The target is a DUF4219 domain-containing protein from Peronospora matthiolae.

Target sequence: MSPKNDSGFKVEPFDGSNYGLWSYKMKMYLMSKGLWGAIAGDETTSAAKEQQAHAAIVLNLRDSQLMHVIDSATAREAWGRLARFHHSHDMANRLC

Starting nanobody (VHH) binder, numbered sequentially along its chain: QVQLVESGGGVVQAGGSLRLSCAASGSTSNIFAMAWYRQAPGNVRRLVAAILVSSGSTNYEDSVRGRFTISRDNAENTVSLQMNSLKPEDTAIYYCNVKWVDAEGLKTSESWGQGTQVTVSS

Here is the predicted structure of the unmutated complex.
């Protein structure tokens, strides 16, 4: 199942290839739905938006990638695991 | 709603084997993952093994890799954990977990079993 938004923009499910493009498109999708706050750490993110962001990420992953995040509890955790696994010079790693 | 029934726990000597089983019933058509977690006394619940429904892909916690095998029977929505070469540190309550999605594909949910005790004596 691919996420859709009002602009007609579609994010192809991530199979492990081209992480930079996938993550860029997924970020734009989440922003368009008002969901990016869940990943960015916005304290105003409601529980409902957290759940929607988590589902949007997880359900847009092919099985090989889904396994990396299967036990993640939050959208931010799932996003961070994918970023760390795929290690990209174009992606800001979460520094604690 | 998905209900889970676990079986197969018990007490076993180190080096022994046990097989856990978990049957899912109810609204099972949208289950996409099944898993076993465990919780030792004083610790957090941790993933032990997971299996994805569509591909059959599996993953394991490092400490059990090569000793435990997760498997699934699609016809009965049953997930099993074959545990070989058991060690005292495997002692824990083991929980079955399934993850499923609503019909619209917009929300994920999970269900947990009640837990079954596995005790490995040295």
């Amino acid at each position: 199942m691919s996420p859709k938004n009002d602009s007609g923009f579609k994010v192809e499910p991530f199979d492990g290839s081209n992480y930079g493009l996938w993550s860029y498109k997924m970020k734009m999708y989440l922003m368009s739905k008002g969901l990016w706050g869940a990943i960015a750490g916005d304290e105003t993110t409601s529980a409902a938006k957290e759940q929607q962001a988590h589902a949007a990420i997880v359900l847009n992953l092919r099985d090989s990638q889904l396994m990396h995040v299967i036990d993640s509890a939050t959208a931010r955790e799932a996003w961070g695991r994918l970023a760390r696994f795929h290690h990209s010079h174009d992606m800001a790693n979460r520094l604690c | 709603q998905v209900q889970l029934v676990e079986s197969g726990g018990g007490v076993v000597q180190a080096g022994g084997s046990l097989r856990l089983s978990c049957a899912a019933s109810g609204s099972t058509s949208n289950i996409f993952a099944m898993a076993w977690y465990r919780q030792a006394p004083g610790n957090v619940r941790r993933l032990v093994a997971a299996i994805l429904v569509s591909s059959g892909s599996t993953n394991y916690e490092d400490s059990v890799r090569g000793r435990f095998t997760i498997s699934r029977d699609n016809a009965e929505n049953t997930v099993s954990l074959q545990m070989n070469s058991l060690k005292p540190e495997d002692t824990a309550i083991y929980y079955c977990n399934v993850k499923w999605v609503d019909a619209e594909g917009l929300k994920t949910s999970e269900s947990w079993g009640q837990g079954t005790q596995v005790t490995v004596s040295s």

All structures and effects on binding described here are computed predictions, not laboratory measurements.

Trial 1 changes the binder's serine 55 to aspartate and threonine 108 to valine. Ser55, in CDR2, hydrogen bonds to target Asp63, while Thr108, in CDR3, rests against target Leu59. Once these swaps are in the sequence, predicted affinity is lower, and the starting design remains the parent sequence. The variant has no reliable placement on the target. A carboxylate facing target Asp63 would plausibly turn a hydrogen bond into repulsion, although the valine may also contribute.

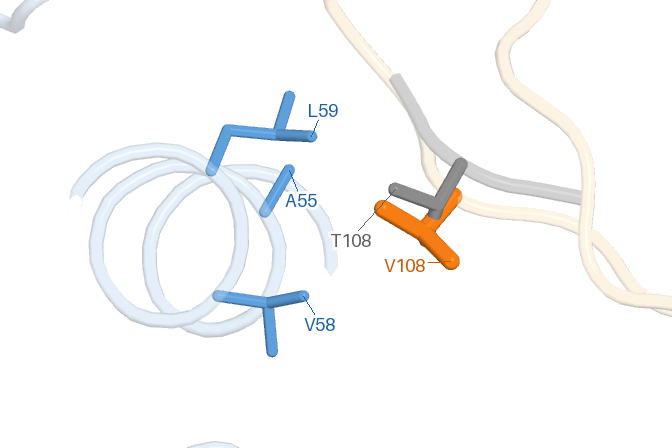
Threonine 108 to valine near target Ala55, Val58 and Leu59, with the old side chain gray, the new one orange and target residues blue. Throughout, dashed lines are the polar contacts of just the one model drawn; the text counts only contacts that most of the models share.

Trial 2 changes threonine 108 to phenylalanine and serine 109 to threonine. Binder Thr108 contacts target Leu59, whereas Ser109 has no consistent partner. The predicted effect on binding is strongly favorable, and this variant becomes the parent sequence. Phe108 lies against target His54 and Ala55 and forms a main-chain hydrogen bond with the backbone of target Gln51; Thr109 remains unengaged. Elsewhere, binder Phe32 reaches target Ile70, binder Val101 meets target Ala55, and binder Tyr37 hydrogen bonds to target Asp71. The broad ring probably seats CDR3 better against the helical surface, though the two swaps are not tested separately.

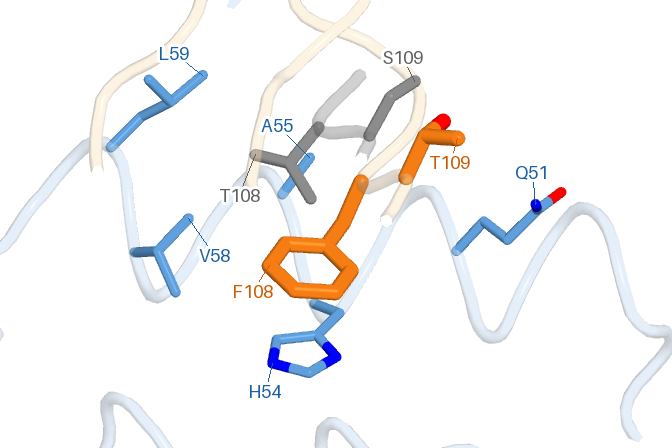
Threonine 108 to phenylalanine and serine 109 to threonine, with target Gln51, His54, Ala55, Val58 and Leu59.

Trial 3 changes leucine 52 to tryptophan and serine 54 to aspartate, both in CDR2. Leu52 sits among target Asp63, Leu66, Met67 and Ile70, and binder Ser54 hydrogen bonds to target Asp63. The binder carrying these swaps falls far short of the parent sequence in predicted binding. No dependable bound arrangement emerges. The indole may be too bulky for the leucine's space, and the aspartate may repel target Asp63.

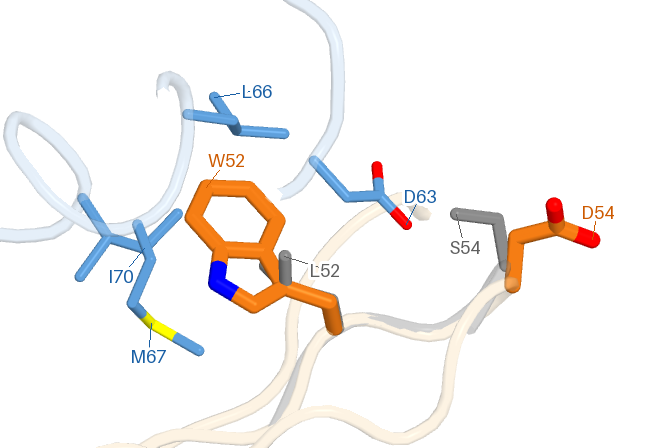
Leucine 52 to tryptophan and serine 54 to aspartate, overlaid on the parent's pose beside target Asp63, Leu66, Met67 and Ile70.

Trial 4 changes leucine 52 to arginine and serine 57 to isoleucine. Binder Leu52 occupies the largely nonpolar patch around target Leu66, while Ser57, also in CDR2, only grazes target Met67. In this variant, the binder's modelled hold on the target is much weaker. Its position is too uncertain to assign contacts. Burying a long, charged side chain likely costs more than any attraction to target Asp63 returns.

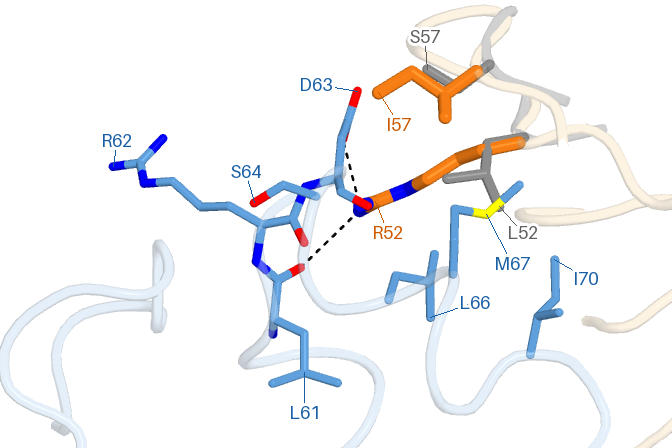
Leucine 52 to arginine and serine 57 to isoleucine, near target Asp63, Leu66, Met67 and Ile70.

Trial 5 changes phenylalanine 32 to tyrosine and serine 54 to alanine. Phe32, in CDR1, contacts target Val58, Leu66 and Ile70; binder Ser54 hydrogen bonds to target Asp63. With both swaps in place, affinity is expected to be much lower. The complex is not modelled with confidence. Tyrosine may push a hydroxyl among nonpolar side chains that cannot satisfy it. Alanine also removes a hydrogen bond donor, but its share of the loss is unknown.

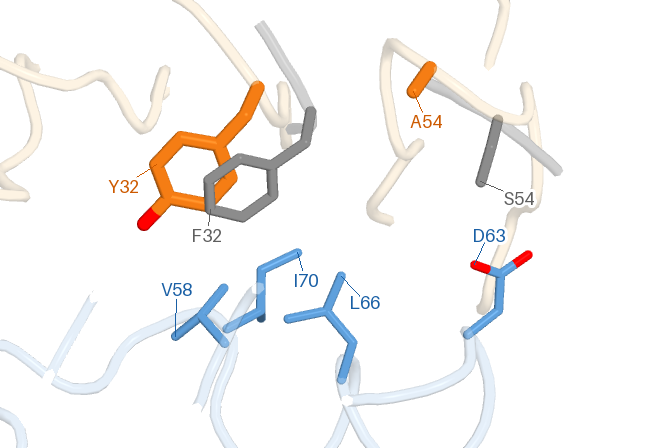
Phenylalanine 32 to tyrosine and serine 54 to alanine, with target Val58, Asp63, Leu66 and Ile70.

Trial 6 changes leucine 52 to phenylalanine and valine 101 to alanine. Binder Leu52 touches target Asp63, Leu66, Met67 and Ile70, and Val101, in CDR3, touches target Ala55. For binding, the pair is computed to be highly unfavorable. Phe52 keeps the leucine's partners, Ala101 and binder Phe32 meet target Leu59, and binder Phe108 reaches target Val58. However, binder Phe32 and Ala33 both lose target Ile70, and binder Tyr37 loses its hydrogen bond to target Asp71. Adding bulk in one loop while removing it from another may tilt the binder off that edge of the site.

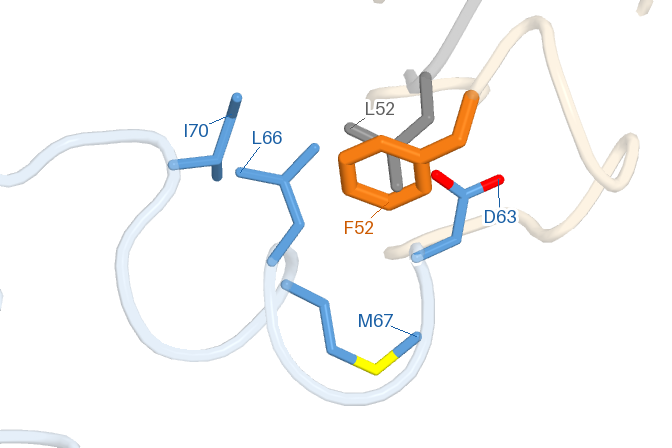
Leucine 52 to phenylalanine among target Asp63, Leu66, Met67 and Ile70.

Trial 7 changes leucine 52 to serine and serine 57 to aspartate. Binder Leu52 covers the patch around target Leu66 and Met67, and binder Ser57 brushes that methionine. This binder greatly underperforms the parent sequence in predicted binding. It settles into no trustworthy pose. Serine is probably too small and polar to replace the leucine's packing, and the added acid may sit poorly near target Asp63.

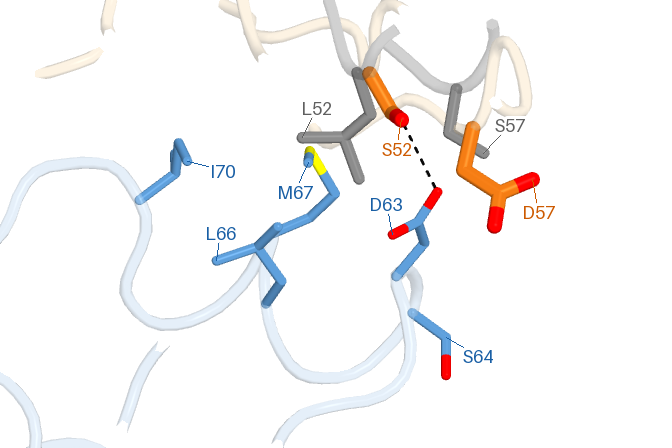
Leucine 52 to serine and serine 57 to aspartate, near target Asp63, Ser64, Leu66, Met67 and Ile70.

Trial 8 changes leucine 106 to glycine and phenylalanine 108 to threonine, both in CDR3. Leu106 lightly contacts target Gln51, Gln52 and Ala55; Phe108 covers target His54 and Ala55 and bonds to the target's Gln51 backbone. In this variant, the predicted grip on the target is far weaker. Gly106 just reaches target Ala55. Thr108 retains the ring's packing partners but trades the backbone bond for a hydrogen bond to target His54. Binder Lys107 gains target Gln52, yet binder Phe32 loses target Leu66 and Ile70, and binder Val101 loses target Ala55. A smaller anchor and a more flexible loop plausibly loosen the wider interface.

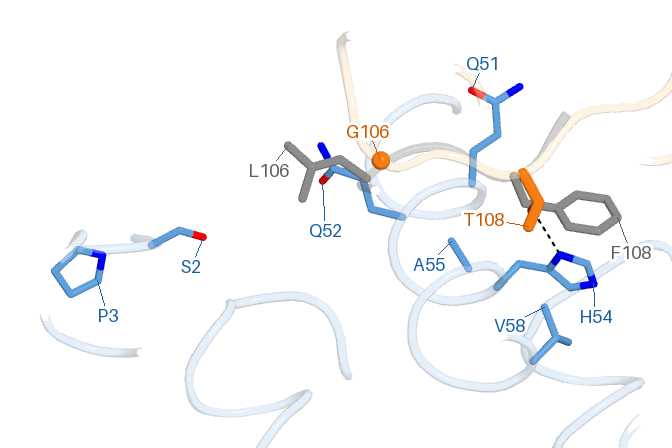
Phenylalanine 108 to threonine and leucine 106 to glycine, near target Gln51, Gln52, His54 and Ala55.

Trial 9 changes leucine 52 to methionine and phenylalanine 108 to asparagine. The old side chains lie on the patches around target Leu66 and target His54, respectively. Once both swaps are present, computed affinity drops sharply. No reliable contacts can be assigned. Asparagine lacks the ring's nonpolar face, and flexible methionine may fit less snugly than branched leucine; either could account for the loss.

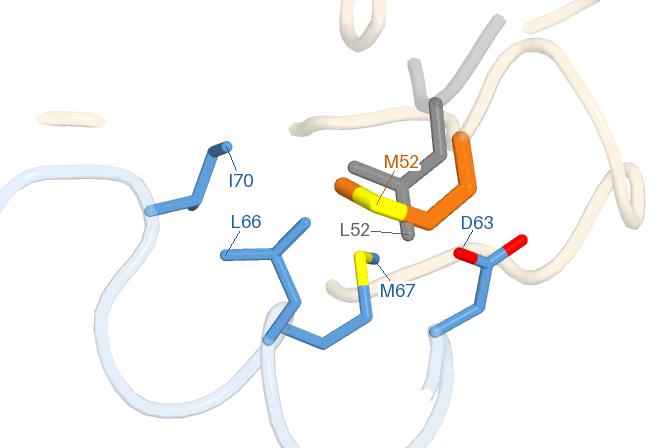
Leucine 52 to methionine beside target Asp63, Leu66, Met67 and Ile70.

Trial 10 changes threonine 58 to alanine in CDR2 and glycine 105 to glutamate in CDR3. Thr58 skims target Met67, and Gly105 skims target Ala55 and Leu59. The predicted effect is favorable, and both swaps enter the parent sequence. Ala58 keeps the same marginal contact, while Glu105 has no steady partner. New packing appears between binder Ala50 and target Ile70, binder Ala103 and target Leu59, and binder Leu106 and target Ala55. The benefit therefore seems indirect, perhaps because replacing glycine restricts the shape of CDR3.

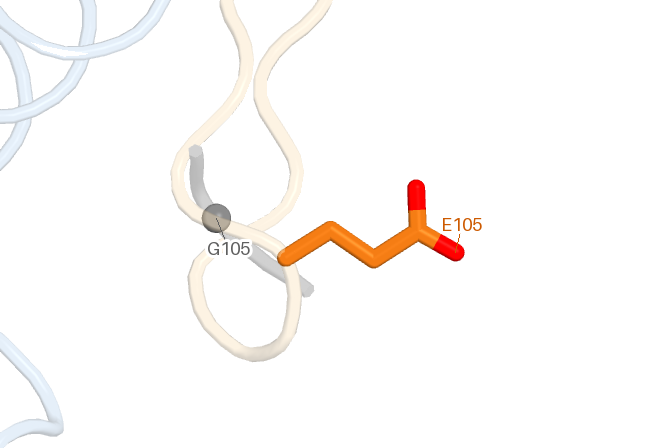
Glycine 105 to glutamate, with the old binder overlaid on the new pose and no target residue close enough to draw.

Trial 11 changes asparagine 59 to aspartate in CDR2 and aspartate 102 to serine in CDR3. Asn59 leans on target Met67, and Asp102 makes no lasting contact. The binder carrying this pair outperforms the parent sequence in predicted binding and replaces it. Asp59 still meets target Met67, Ser102 faintly touches target Leu59, and binder Val101 gains target Val58. Removing a charge near this nonpolar patch may let CDR3 settle closer, though the contacts do not establish which swap matters.

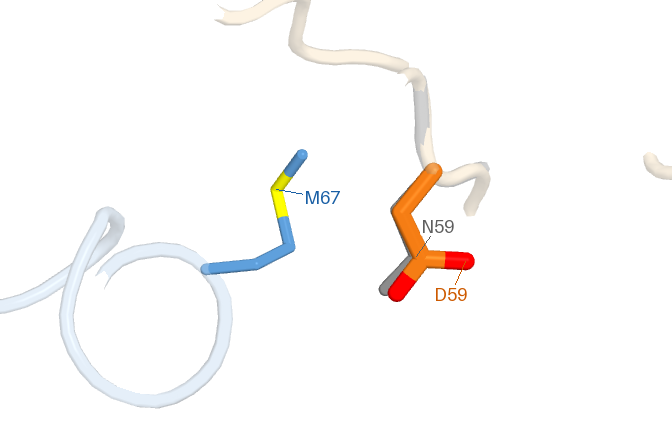
Asparagine 59 to aspartate beside target Met67.

Trial 12 changes serine 54 to histidine and aspartate 59 to glutamate. Binder Ser54 hydrogen bonds to target Asp63, and binder Asp59 contacts target Met67. In this variant, the modelled hold is about the same, so the parent sequence is retained. His54 has no stable partner, while Glu59 preserves the methionine contact. The Ser54 hydrogen bond thus appears dispensable in this setting, and binder position 59 seems to accept either acid.

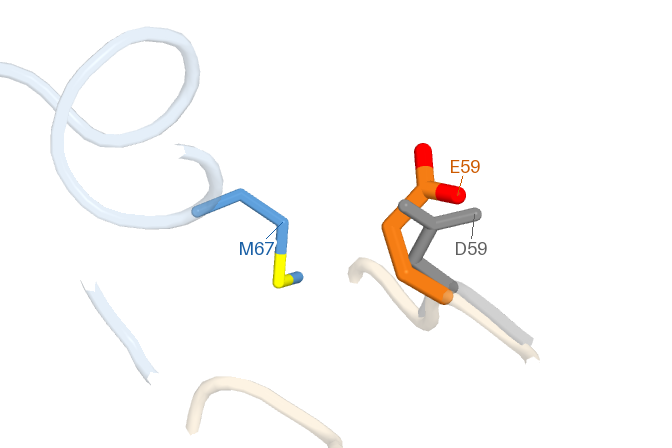
Aspartate 59 to glutamate beside target Met67.

Trial 13 changes leucine 52 to proline and leucine 106 to valine. Binder Leu52 now contacts target Asp63, Leu66 and Met67, and binder Leu106 lies against target Gln52, Ala55 and Ala56. With these swaps in the sequence, predicted affinity is much lower. Pro52 misses target Leu66, and Val106 makes only glancing contacts. Binder Glu105 and Lys107 pick up target Gln52 and Ala48, but binder Phe32, Val101 and Ala103 lose target Ile70, Val58 and Leu59, respectively. Both replacements probably lack the leucines' reach, and proline may also distort CDR2.

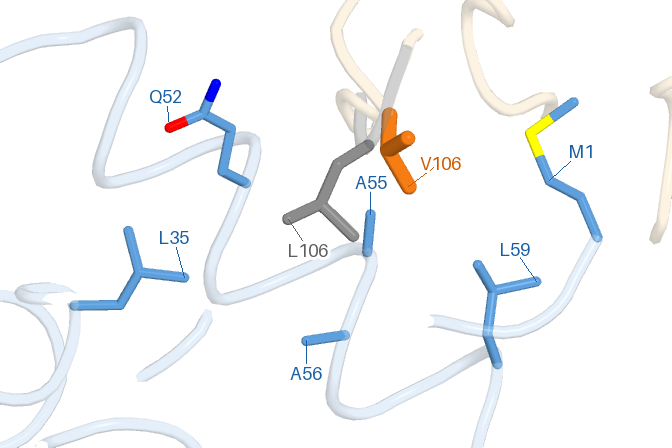
Leucine 106 to valine near target Gln52, Ala55, Ala56 and Leu59.

Trial 14 changes serine 102 to aspartate and phenylalanine 108 to leucine. Binder Ser102 grazes target Leu59; binder Phe108 covers target His54, Ala55 and Val58 and bonds to the target's Gln51 backbone. The computed effect on binding is strongly unfavorable. Asp102 disengages, and Leu108 keeps the packing partners but not the backbone bond. Binder Lys99 loses its hydrogen bond to the backbone of target Ile70, and binder Val101 loses target Val58. A flat ring may position the loop better than leucine does, while the restored charge may undo the gain of trial 11.

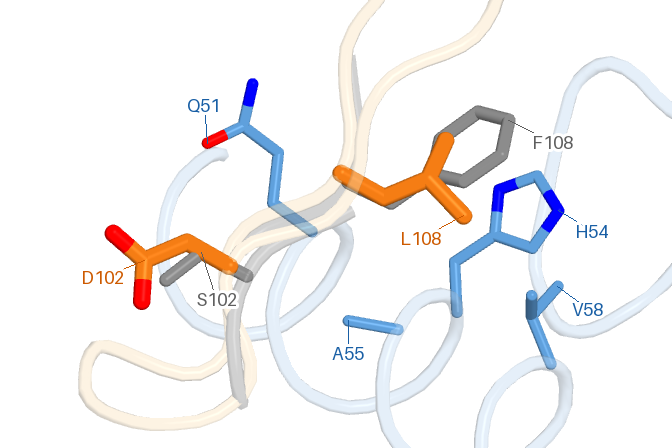
Phenylalanine 108 to leucine and serine 102 to aspartate, with target Gln51, His54, Ala55 and Val58.

Trial 15 changes lysine 107 to methionine and phenylalanine 108 to tyrosine. Both CDR3 residues engage target Gln51, and the ring also rests on target His54, Ala55 and Val58. This binder roughly matches the parent sequence in predicted binding and is not carried forward. Met107 and Tyr108 preserve those contacts, including the backbone hydrogen bond. The site apparently has room for a ring hydroxyl, and the lysine's charge seems unnecessary.

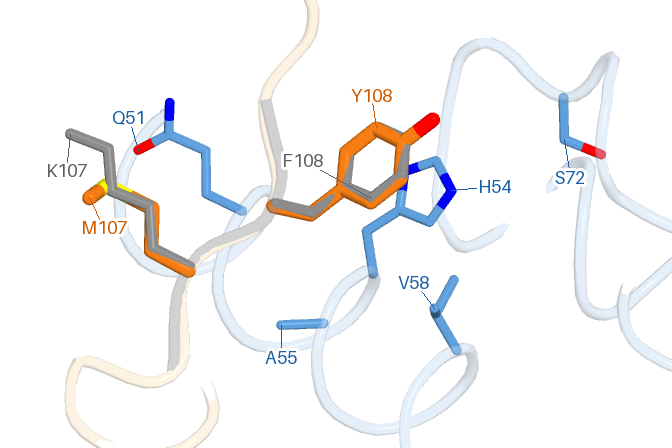
Phenylalanine 108 to tyrosine and lysine 107 to methionine, near target Gln51, His54, Ala55 and Val58.

Trial 16 changes alanine 33 to methionine and leucine 52 to serine. Ala33, in CDR1, abuts target Ile70, while binder Leu52 contacts target Asp63, Leu66 and Met67. In this variant, the expected hold on the target is far weaker. The bound geometry is unresolved. Methionine may crowd target Ile70, while serine likely leaves the neighboring nonpolar surface uncovered.

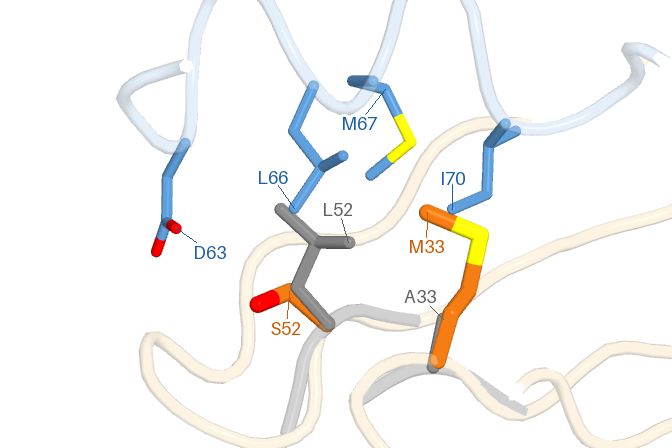
Leucine 52 to serine and alanine 33 to methionine, overlaid on the parent's pose beside target Asp63, Leu66, Met67 and Ile70.

The best design overall comes from trial 11 and carries Ala58, Asp59, Ser102, Glu105, Phe108 and Thr109. Its interface is confidently modelled, and it is predicted to bind far better than the starting nanobody.

Final sequence: QVQLVESGGGVVQAGGSLRLSCAASGSTSNIFAMAWYRQAPGNVRRLVAAILVSSGSADYEDSVRGRFTISRDNAENTVSLQMNSLKPEDTAIYYCNVKWVSAEELKFTESWGQGTQVTVSS

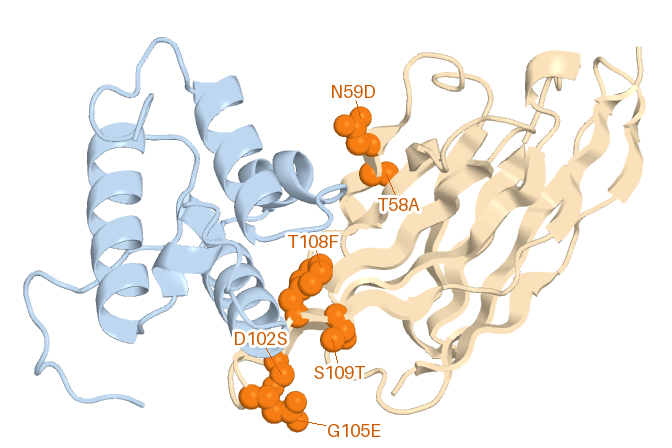
The final complex, with the target pale blue, the binder pale orange and side chains that differ from the start as orange spheres.

The predictions favor a binder that covers two adjoining, largely nonpolar helical patches. On the patch from target Gln51 to Leu59, they favor phenylalanine or tyrosine at binder position 108, with its backbone bonded to target Gln51, supported by binder Val101, Ala103 and Leu106. Better designs also carry a neutral serine at binder position 102 and glutamate in place of Gly105. On the patch around target Leu66, Met67 and Ile70, they favor binder Leu52 and Phe32, with small side chains at positions 33 and 50. Hydrogen bonds border this packing, from binder Ser55 to target Asp63, binder Tyr37 to target Asp71, and binder Lys99 to the backbone of target Ile70. Binder positions 54, 59 and 107 tolerate some variation.

The predictions disfavor every tested replacement of binder Leu52, nonaromatic residues at 108, smaller side chains at 101 or 106, tyrosine at 32, methionine at 33, and aspartate at 54, 55 or 57, near target Asp63. Because every trial pairs two swaps, each of these single-position preferences remains an inference.